Side-chain changes in a nanobody designed against SdhE

Target, FAD assembly factor SdhE from unclassified Nitrosomonadales: MTNIDKEIKHRSRRGLLELDLFLSGFINKGSSMMGVDDKKRLLEFLMIDDMTMLDILQKKTNPLAAHKKIVLKIESFNANALQQSRKR

Starting nanobody (VHH): QVKLEESGGGSVQTGGSLRLTCAASGRPLSIGNMGWFRQAPGKEREFVSGIILIFGITGYADSVKGRFTISRDNAKNTVDLQMNSLKPEDTAIYYCAARETRRGSLSVADADYWGQGTQVTVSS

This is the structural model for those sequences.
């Protein structure tokens, strides 16, 4: 596991269950295959405080332009996860 | 426990519309994800649409994208499936499914609760 991957994992641990639910699948299964630039964008997004992040994810406020791409990636991952059968 | 009740099924002609509703009762606040599956005669049950309730994130099977819309009403603990531009291949029993909130997976395919089903028939 690279240093950026370790930092992503550490910063993905949040104090709110809602954020853990939103992030955990993507962090554990989706982020390792990202390029370095996208991993840096993810880290920047993960530095946002819990309440602001929750407001963004619940569509109560818009993400910063720099975070829009990573928010869309996480949303698309979670939308696809809805239909995946548990075959592992 | 949680009980799921589907309504809104029926018969329509090709191109028609139907709106299905799934009402959750019992312990509905324990439910994190809901969705719709369907099963045509002689076929396996297949995913149609789902929603992550706390975020309003929706997903759709490719065969229904652009025609079906899933939505929720948190006040009534219901989830609706608006089905437009219906085709004969949409004919099936439609089942509501719900999964309790837990870490690790957002999939509704591993649902904890299932409704009894409602028949949708689309004639030529």
């Amino acid at each position: 596991m690279t240093n950026i991957d370790k930092e992503i994992k550490h910063r993905s641990r949040r104090g709110l269950l809602e954020l853990d639910l939103f992030l955990s699948g993507f962090i554990n299964k989706g982020s390792s295959m990202m390029g370095v630039d996208d991993k840096k964008r993810l880290l920047e997004f993960l530095m946002i405080d819990d309440m602001t992040m929750l407001d963004i994810l619940q569509k109560k406020t818009n993400p910063l332009a720099a975070h829009k791409k990573i928010v869309l990636k996480i949303e698309s991952f979670n939308a696809n996860a809805l239909q995946q059968s548990r075959k592992r | 426990q949680v009980k799921l009740e589907e309504s809104g099924g029926g018969s329509v002609q090709t191109g028609g519309s139907l709106r299905l509703t799934c009402a959750a009762s019992g312990r509905p606040l324990s439910i994190g994800n809901m969705g719709w599956f369907r099963q045509a005669p002689g076929k396996e049950r297949e995913f149609v649409s789902g929603i992550i309730l706390i975020f309003g994130i929706t997903g759709y099977a490719d065969s229904v994208k652009g025609r079906f819309t899933i939505s929720r009403d948190n006040a009534k603990n219901t989830v609706d499936l608006q089905m437009n531009s219906l085709k004969p291949e949409d004919t099936a029993i439609y089942y509501c499914a719900a999964r309790e909130t837990r870490r690790g997976s957002l999939s509704v395919a591993d649902a904890d609760y299932w409704g009894q089903g409602t028949q949708v028939t689309v004639s030529s």

The site was mostly helical and included target residues L17 to F22, L54, L57, Q58 and a stretch running from E75 into the loop at Q84 and S85. The binder approached it mainly through CDR2 and CDR3, with N33 of CDR1 and framework F47 also meeting target L82. Residues are numbered sequentially along each chain, without an antibody numbering scheme. All structures and binding effects were computed, and none was measured. Each design was made from, and compared with, the best so far, called the incumbent.

Design 1. Summary for F55->H: a large predicted setback. In the incumbent, this CDR2 phenylalanine lay against target E18, F22, L57 and Q58. With histidine, the complex could not be modelled reliably. The smaller, more polar ring was probably a poor partner for the nonpolar side chains of F22 and L57.

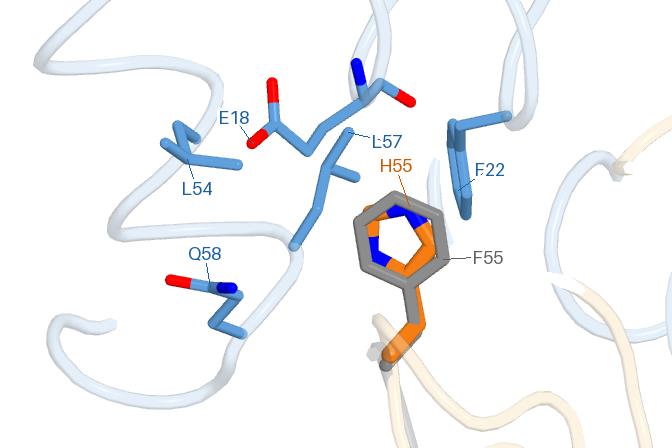
F55->H overlaid on the incumbent's pose near target E18, F22, L57 and Q58, with the old side chain gray, the new one orange and target residues blue. The close-ups each come from a single predicted structure, whose polar contacts are dashed; the discussion ignores those that don't recur across predictions.

Design 2. The model suggested that G59->S left affinity for the target far lower than before. This CDR2 glycine only grazed target A79 and L82, and the serine variant had no dependable placement. There may have been no room for a side chain, or the backbone may have needed glycine's flexibility.

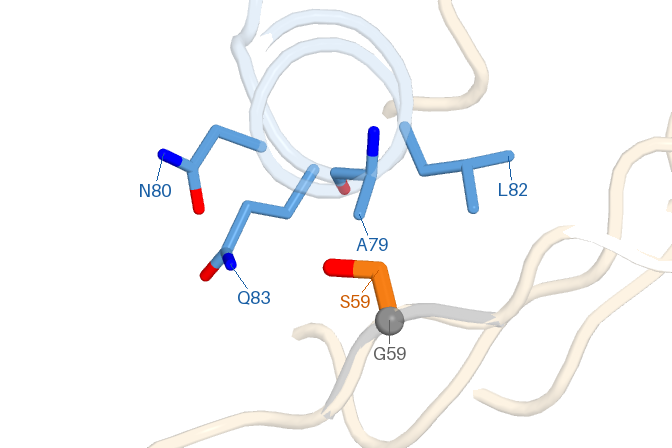
G59->S overlaid on the incumbent's pose near target A79 and L82.

Design 3. In terms of predicted binding, I54->F put the binder on par with the incumbent. The CDR2 isoleucine touched target E18 and formed a backbone hydrogen bond to Q58. Phenylalanine preserved both and added packing against target L54 and Q58. The position evidently had room for a ring, but the extra contact brought no clear benefit and the change was not kept.

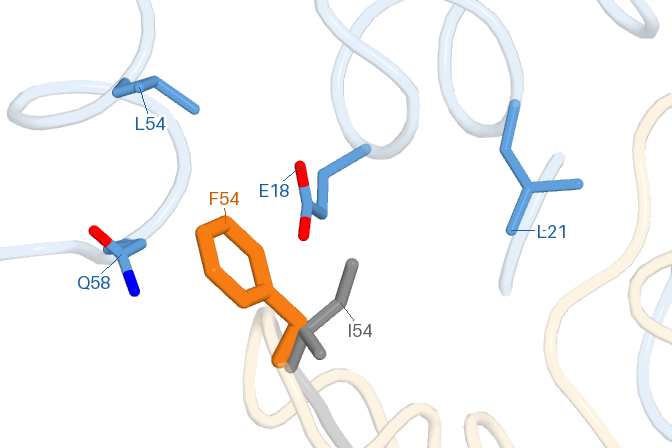
I54->F with target E18, L54 and Q58.

Design 4. S107->R within CDR3 was predicted to strongly disfavor binding. The serine had hydrogen-bonded to the backbone of target Q84, whereas the arginine variant could not be positioned with confidence. A long, charged side chain would be unlikely to reproduce such a close approach to the target's main chain.

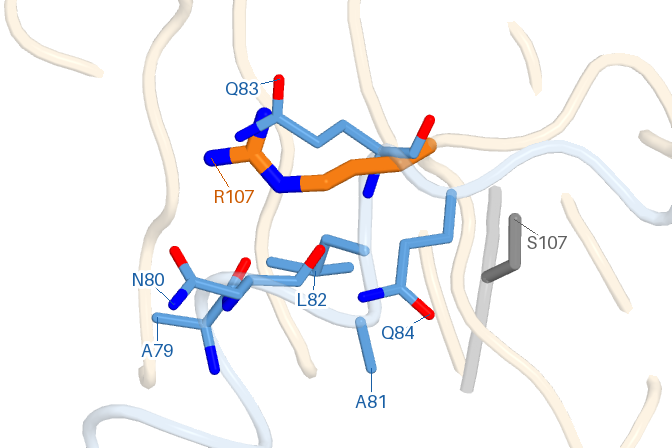
S107->R overlaid on the incumbent's pose near target A81 to Q84.

Design 5. Summary for I52->S/I57->L: a major computed setback. In CDR2, I52 had rested on target N78 and L82, and I57 on F22, E75, N78 and A79. No reliable complex emerged. Serine removed nonpolar bulk and leucine moved a branch point, and either could have disturbed the fit.

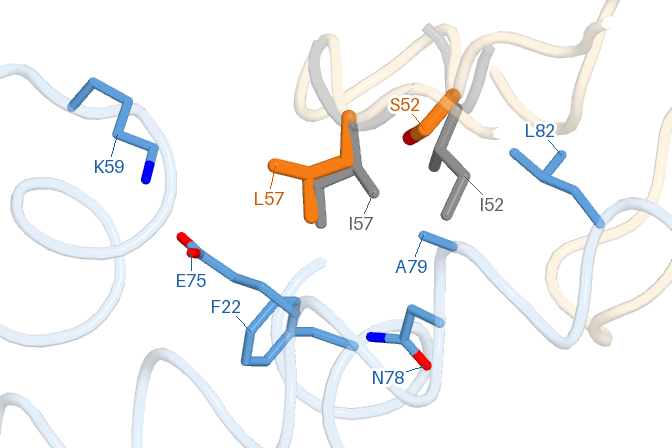
I52->S/I57->L overlaid on the incumbent's pose near target F22, E75, N78, A79 and L82.

Design 6. According to the model, D110->G left affinity much lower than before. The CDR3 aspartate had lain against target R86, and the binding mode became uncertain without it. That contact alone hardly explained so large an effect, and glycine may also have loosened the loop.

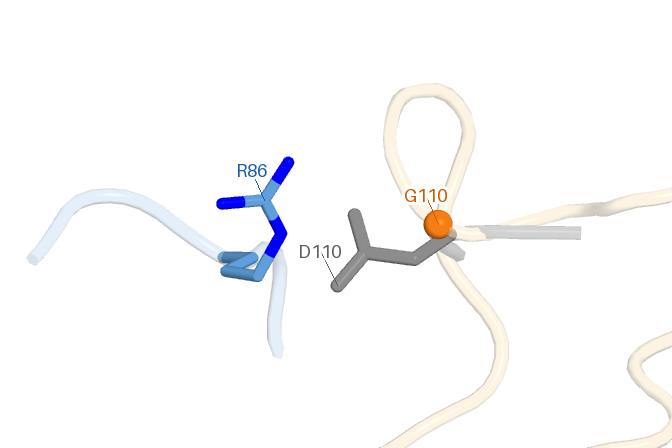
D110->G overlaid on the incumbent's pose near target R86.

Design 7. As a partner for the target, the F55->W binder was predicted to be far inferior to the incumbent. No trustworthy arrangement replaced the phenylalanine's contacts with target E18, F22, L57 and Q58. Tryptophan is aromatic too, but its double ring was perhaps too large for this space.

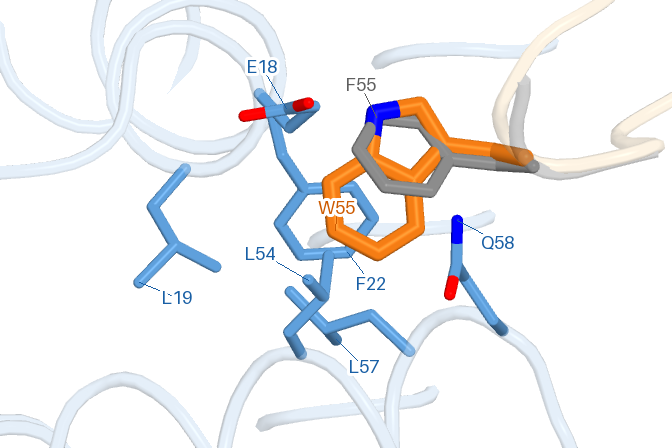
F55->W overlaid on the incumbent's pose near target E18, F22, L57 and Q58.

Design 8. F55->Y within CDR2 strongly disfavored binding in the model. Adding just a hydroxyl to the ring beside target F22 and L57 left the complex unresolved. Together with the histidine and tryptophan results, this suggested a snug, nonpolar space that accepted neither extra bulk nor a polar group.

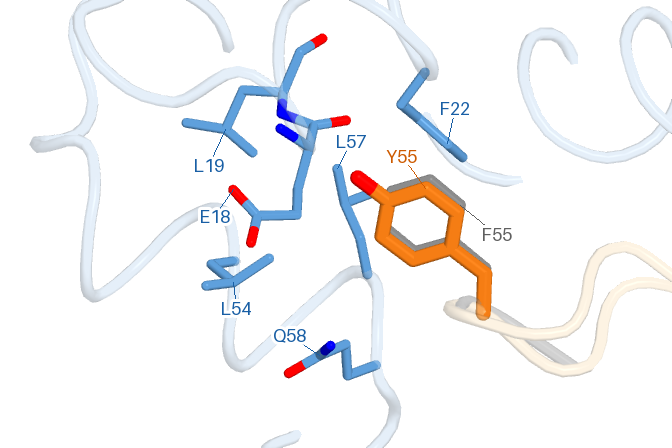
F55->Y overlaid on the incumbent's pose near target L19, F22, L54 and L57.

Design 9. Summary for F55->V/G59->V: a severe predicted setback. The variant had no reliable placement. One valine shortened the side chain reaching toward target F22 and L57, and the other added bulk beside A79 and L82. Both positions had already proved sensitive, so neither change could be singled out.

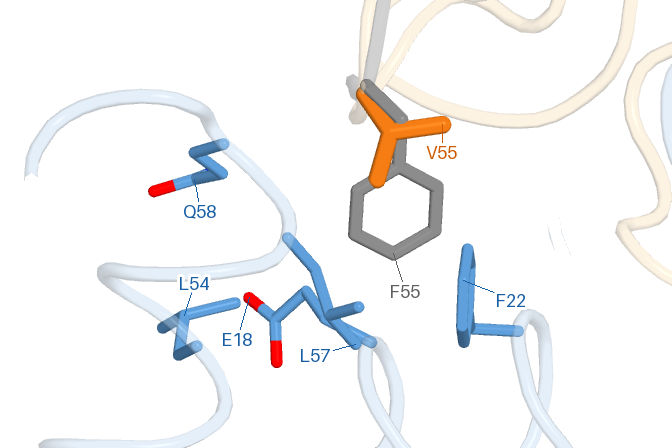
F55->V overlaid on the incumbent's pose near target F22, L57 and Q58.

Design 10. The calculations suggested that I51->W/S107->W left affinity far below the incumbent's. I51 in CDR2 had only brushed target L82, while S107 had bonded to the Q84 backbone. No convincing complex formed. The first tryptophan might have distorted the binder itself, and the second would have lacked serine's hydroxyl, but their effects were not separated.

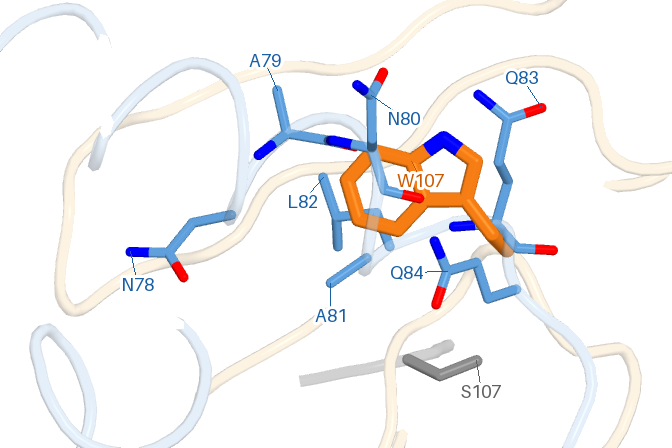
S107->W overlaid on the incumbent's pose near target A81 to Q84.

Design 11. In terms of predicted binding, V108->L made the binder superior to the incumbent. Both residues at this CDR3 position leaned on target L82 and shared a main-chain hydrogen bond with it. Elsewhere, binder F55 lost touch with target Q58. No new partner explained the gain, although the longer leucine may have fitted L82 more closely. This design became the incumbent.

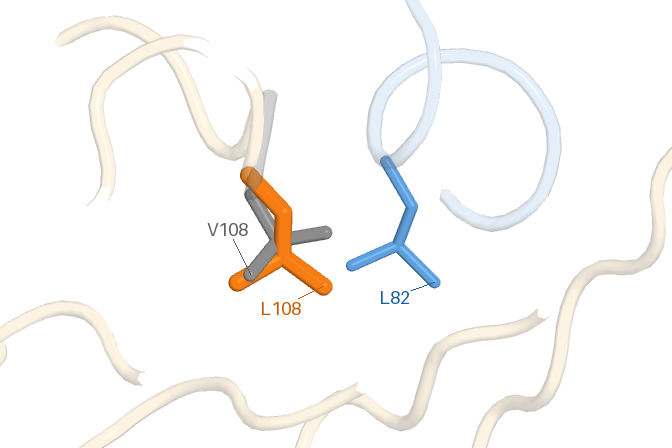
V108->L with target L82.

Design 12. A109->Y within CDR3 was predicted to favor binding. Alanine had made only glancing contact with target L82 and Q84, whereas tyrosine lay against Q83 and S85. A broad ring with a polar tip plausibly suited this polar stretch, covering surface that a methyl group could not reach. The change was carried forward alongside L108.

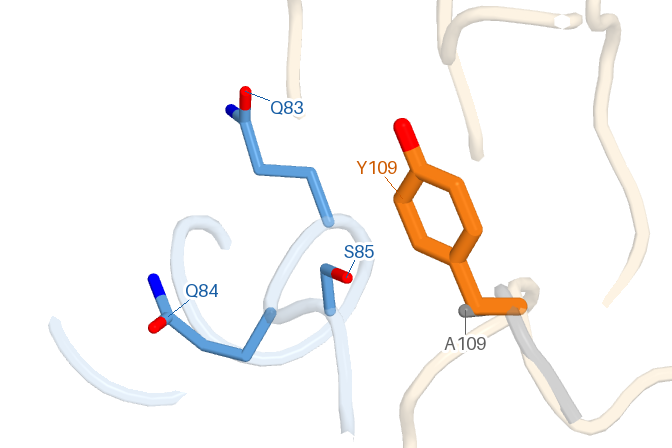
A109->Y with target Q83, Q84 and S85.

Design 13. Summary for I57->V/L106->Y: a predicted improvement. In CDR2, valine retained contact with target F22, E75 and A79 but gave up N78. In CDR3, leucine had touched target N78 and A81, while tyrosine met L21, F22 and N78 and hydrogen-bonded to the F22 backbone. Binder I52, I54 and F55 also gained packing against target F22, Q58 and L54, respectively. The shorter valine may have let CDR2 settle as the tyrosine reached across, but neither change was tested alone. Both entered the incumbent.

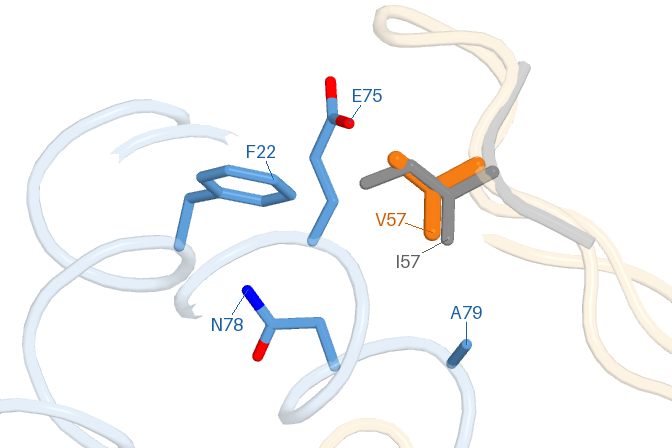
I57->V with target F22, E75, N78 and A79.

Design 14. The model suggested that I52->L left affinity lower than before. The CDR2 isoleucine now touched target F22, N78 and L82. Leucine kept F22 and L82 but lost N78, and a new contact between binder R103 and target L21 did not compensate. Since the two residues are isomers, shape probably mattered, with isoleucine's branch near the backbone fitting better.

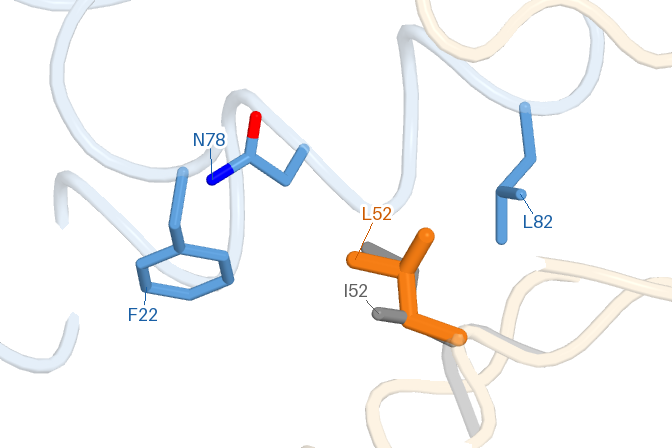
I52->L with target F22, N78 and L82.

Design 15. For binding the target, F55->W/Y106->R was computed to be far inferior to the incumbent. F55 had by then nestled among target E18, L19, F22, L54, L57 and Q58, while Y106 lay against L21, F22 and N78. The variant could not be placed reliably. Tryptophan alone had done the same in design 7, so little could be inferred about the arginine.

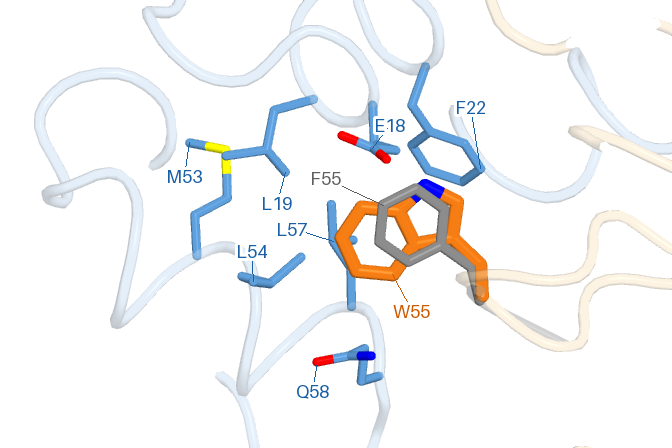
F55->W overlaid on the incumbent's pose near target L19, F22, L54 and L57.

Design 16. I54->K/Y106->Q within the binding loops was predicted to strongly disfavor binding. I54 had contacted target E18 and Q58, and Y106 had supplied a ring beside L21 and F22 and a bond to the F22 backbone. The resulting complex was uncertain, even though lysine might have paired with E18. Loss of nonpolar surface at either position could have been responsible.

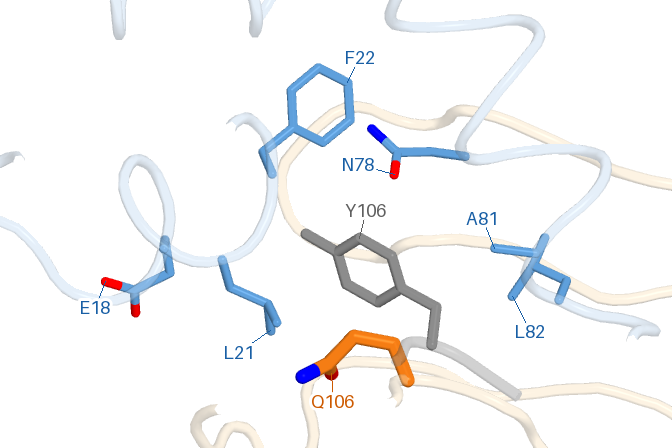
Y106->Q overlaid on the incumbent's pose near target L21, F22 and N78.

Design 17. Summary for G50->V: a large modelled setback. This CDR2 glycine had skimmed target L82, and with valine no dependable binding mode remained. As at G59, the absence of a side chain may have been what gave L82 room. A faint contact did not necessarily mean space to fill.

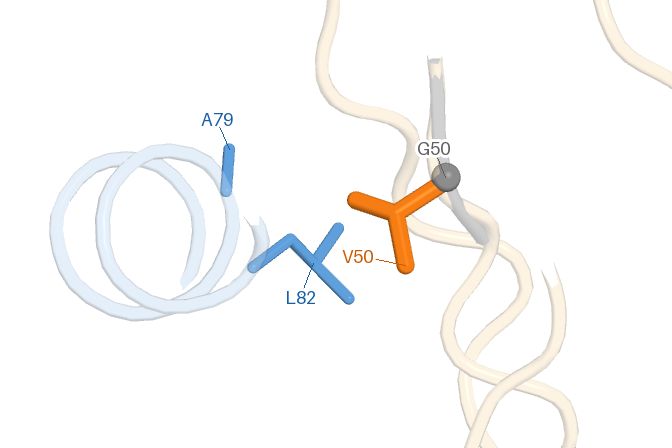
G50->V overlaid on the incumbent's pose near target A79 and L82.

Design 18. The prediction was that I52->Y/R103->N left affinity far lower than before. Tyrosine kept isoleucine's contacts with target F22, N78 and L82 and added a hydrogen bond to the N78 backbone. In CDR3, arginine had lain against target L17 and formed a salt bridge with D20, whereas asparagine only brushed L21. Binder Y106 also lost contact with N78. The missing charge pair was a plausible cause, but so was crowding by the new ring at a position that had disfavored even leucine.

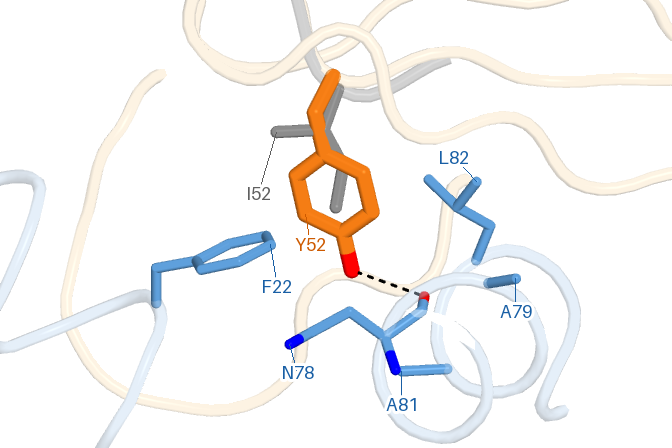
I52->Y with target F22, N78 and L82.

Design 19. In terms of predicted binding, S107->M/D110->W made the binder inferior to the incumbent. S107 had formed hydrogen bonds to the backbones of target A81 and Q84, which methionine exchanged for packing along Q84, S85 and R86. D110 no longer had a consistent partner, and tryptophan reached R86. Binder I54 regained a backbone hydrogen bond to target Q58, but the Y60 and Y106 hydrogen bonds to target Q83 and F22 were lost, as was the salt bridge from R103 to D20. The added bulk apparently did not repay these polar losses, whichever change caused them.

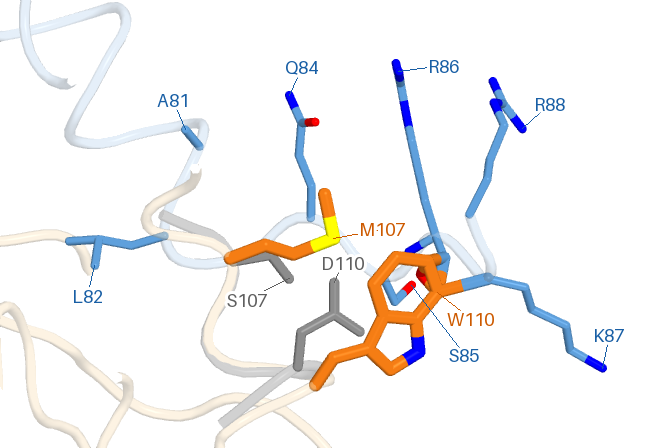
S107->M/D110->W with target A81 and Q84 to R86.

The best design overall was design 13, which carried I57->V/L106->Y/V108->L/A109->Y. It had a confidently modelled interface and was predicted to bind far better than the starting nanobody.

Final sequence: QVKLEESGGGSVQTGGSLRLTCAASGRPLSIGNMGWFRQAPGKEREFVSGIILIFGVTGYADSVKGRFTISRDNAKNTVDLQMNSLKPEDTAIYYCAARETRRGSYSLYDADYWGQGTQVTVSS

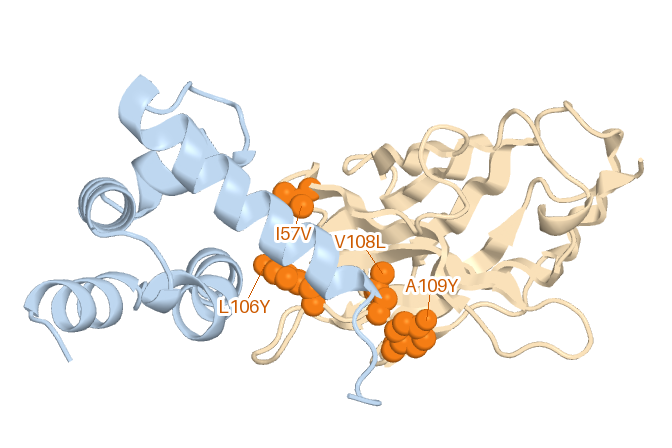
The final complex, with the target pale blue, the binder pale orange and the side chains that differ from the start as orange spheres.

Against this target, the predictions favored closely fitted nonpolar side chains in CDR2. Binder position 55 called for phenylalanine beside target L19, F22, L54 and L57, and position 52 did best with isoleucine against F22, N78 and L82. Position 54 accepted isoleucine or phenylalanine. Target L82 was a second focus, met by binder N33, F47 and L108, with glycines at 50 and 59 apparently leaving it room.

In CDR3, the predictions favored leucine at 108, tyrosine at 109 against target Q83 and S85, and tyrosine at 106 beside L21 and F22, the last in combination with valine at 57 in CDR2. They also supported keeping the small, hydrogen-bonding serine at 107 and, less conclusively, arginine at 103 opposite target D20. The changes to avoid were other rings at 55, side chains at 50 or 59, long or bulky residues at 107, glycine at 110, and added packing that came at the cost of existing polar bonds.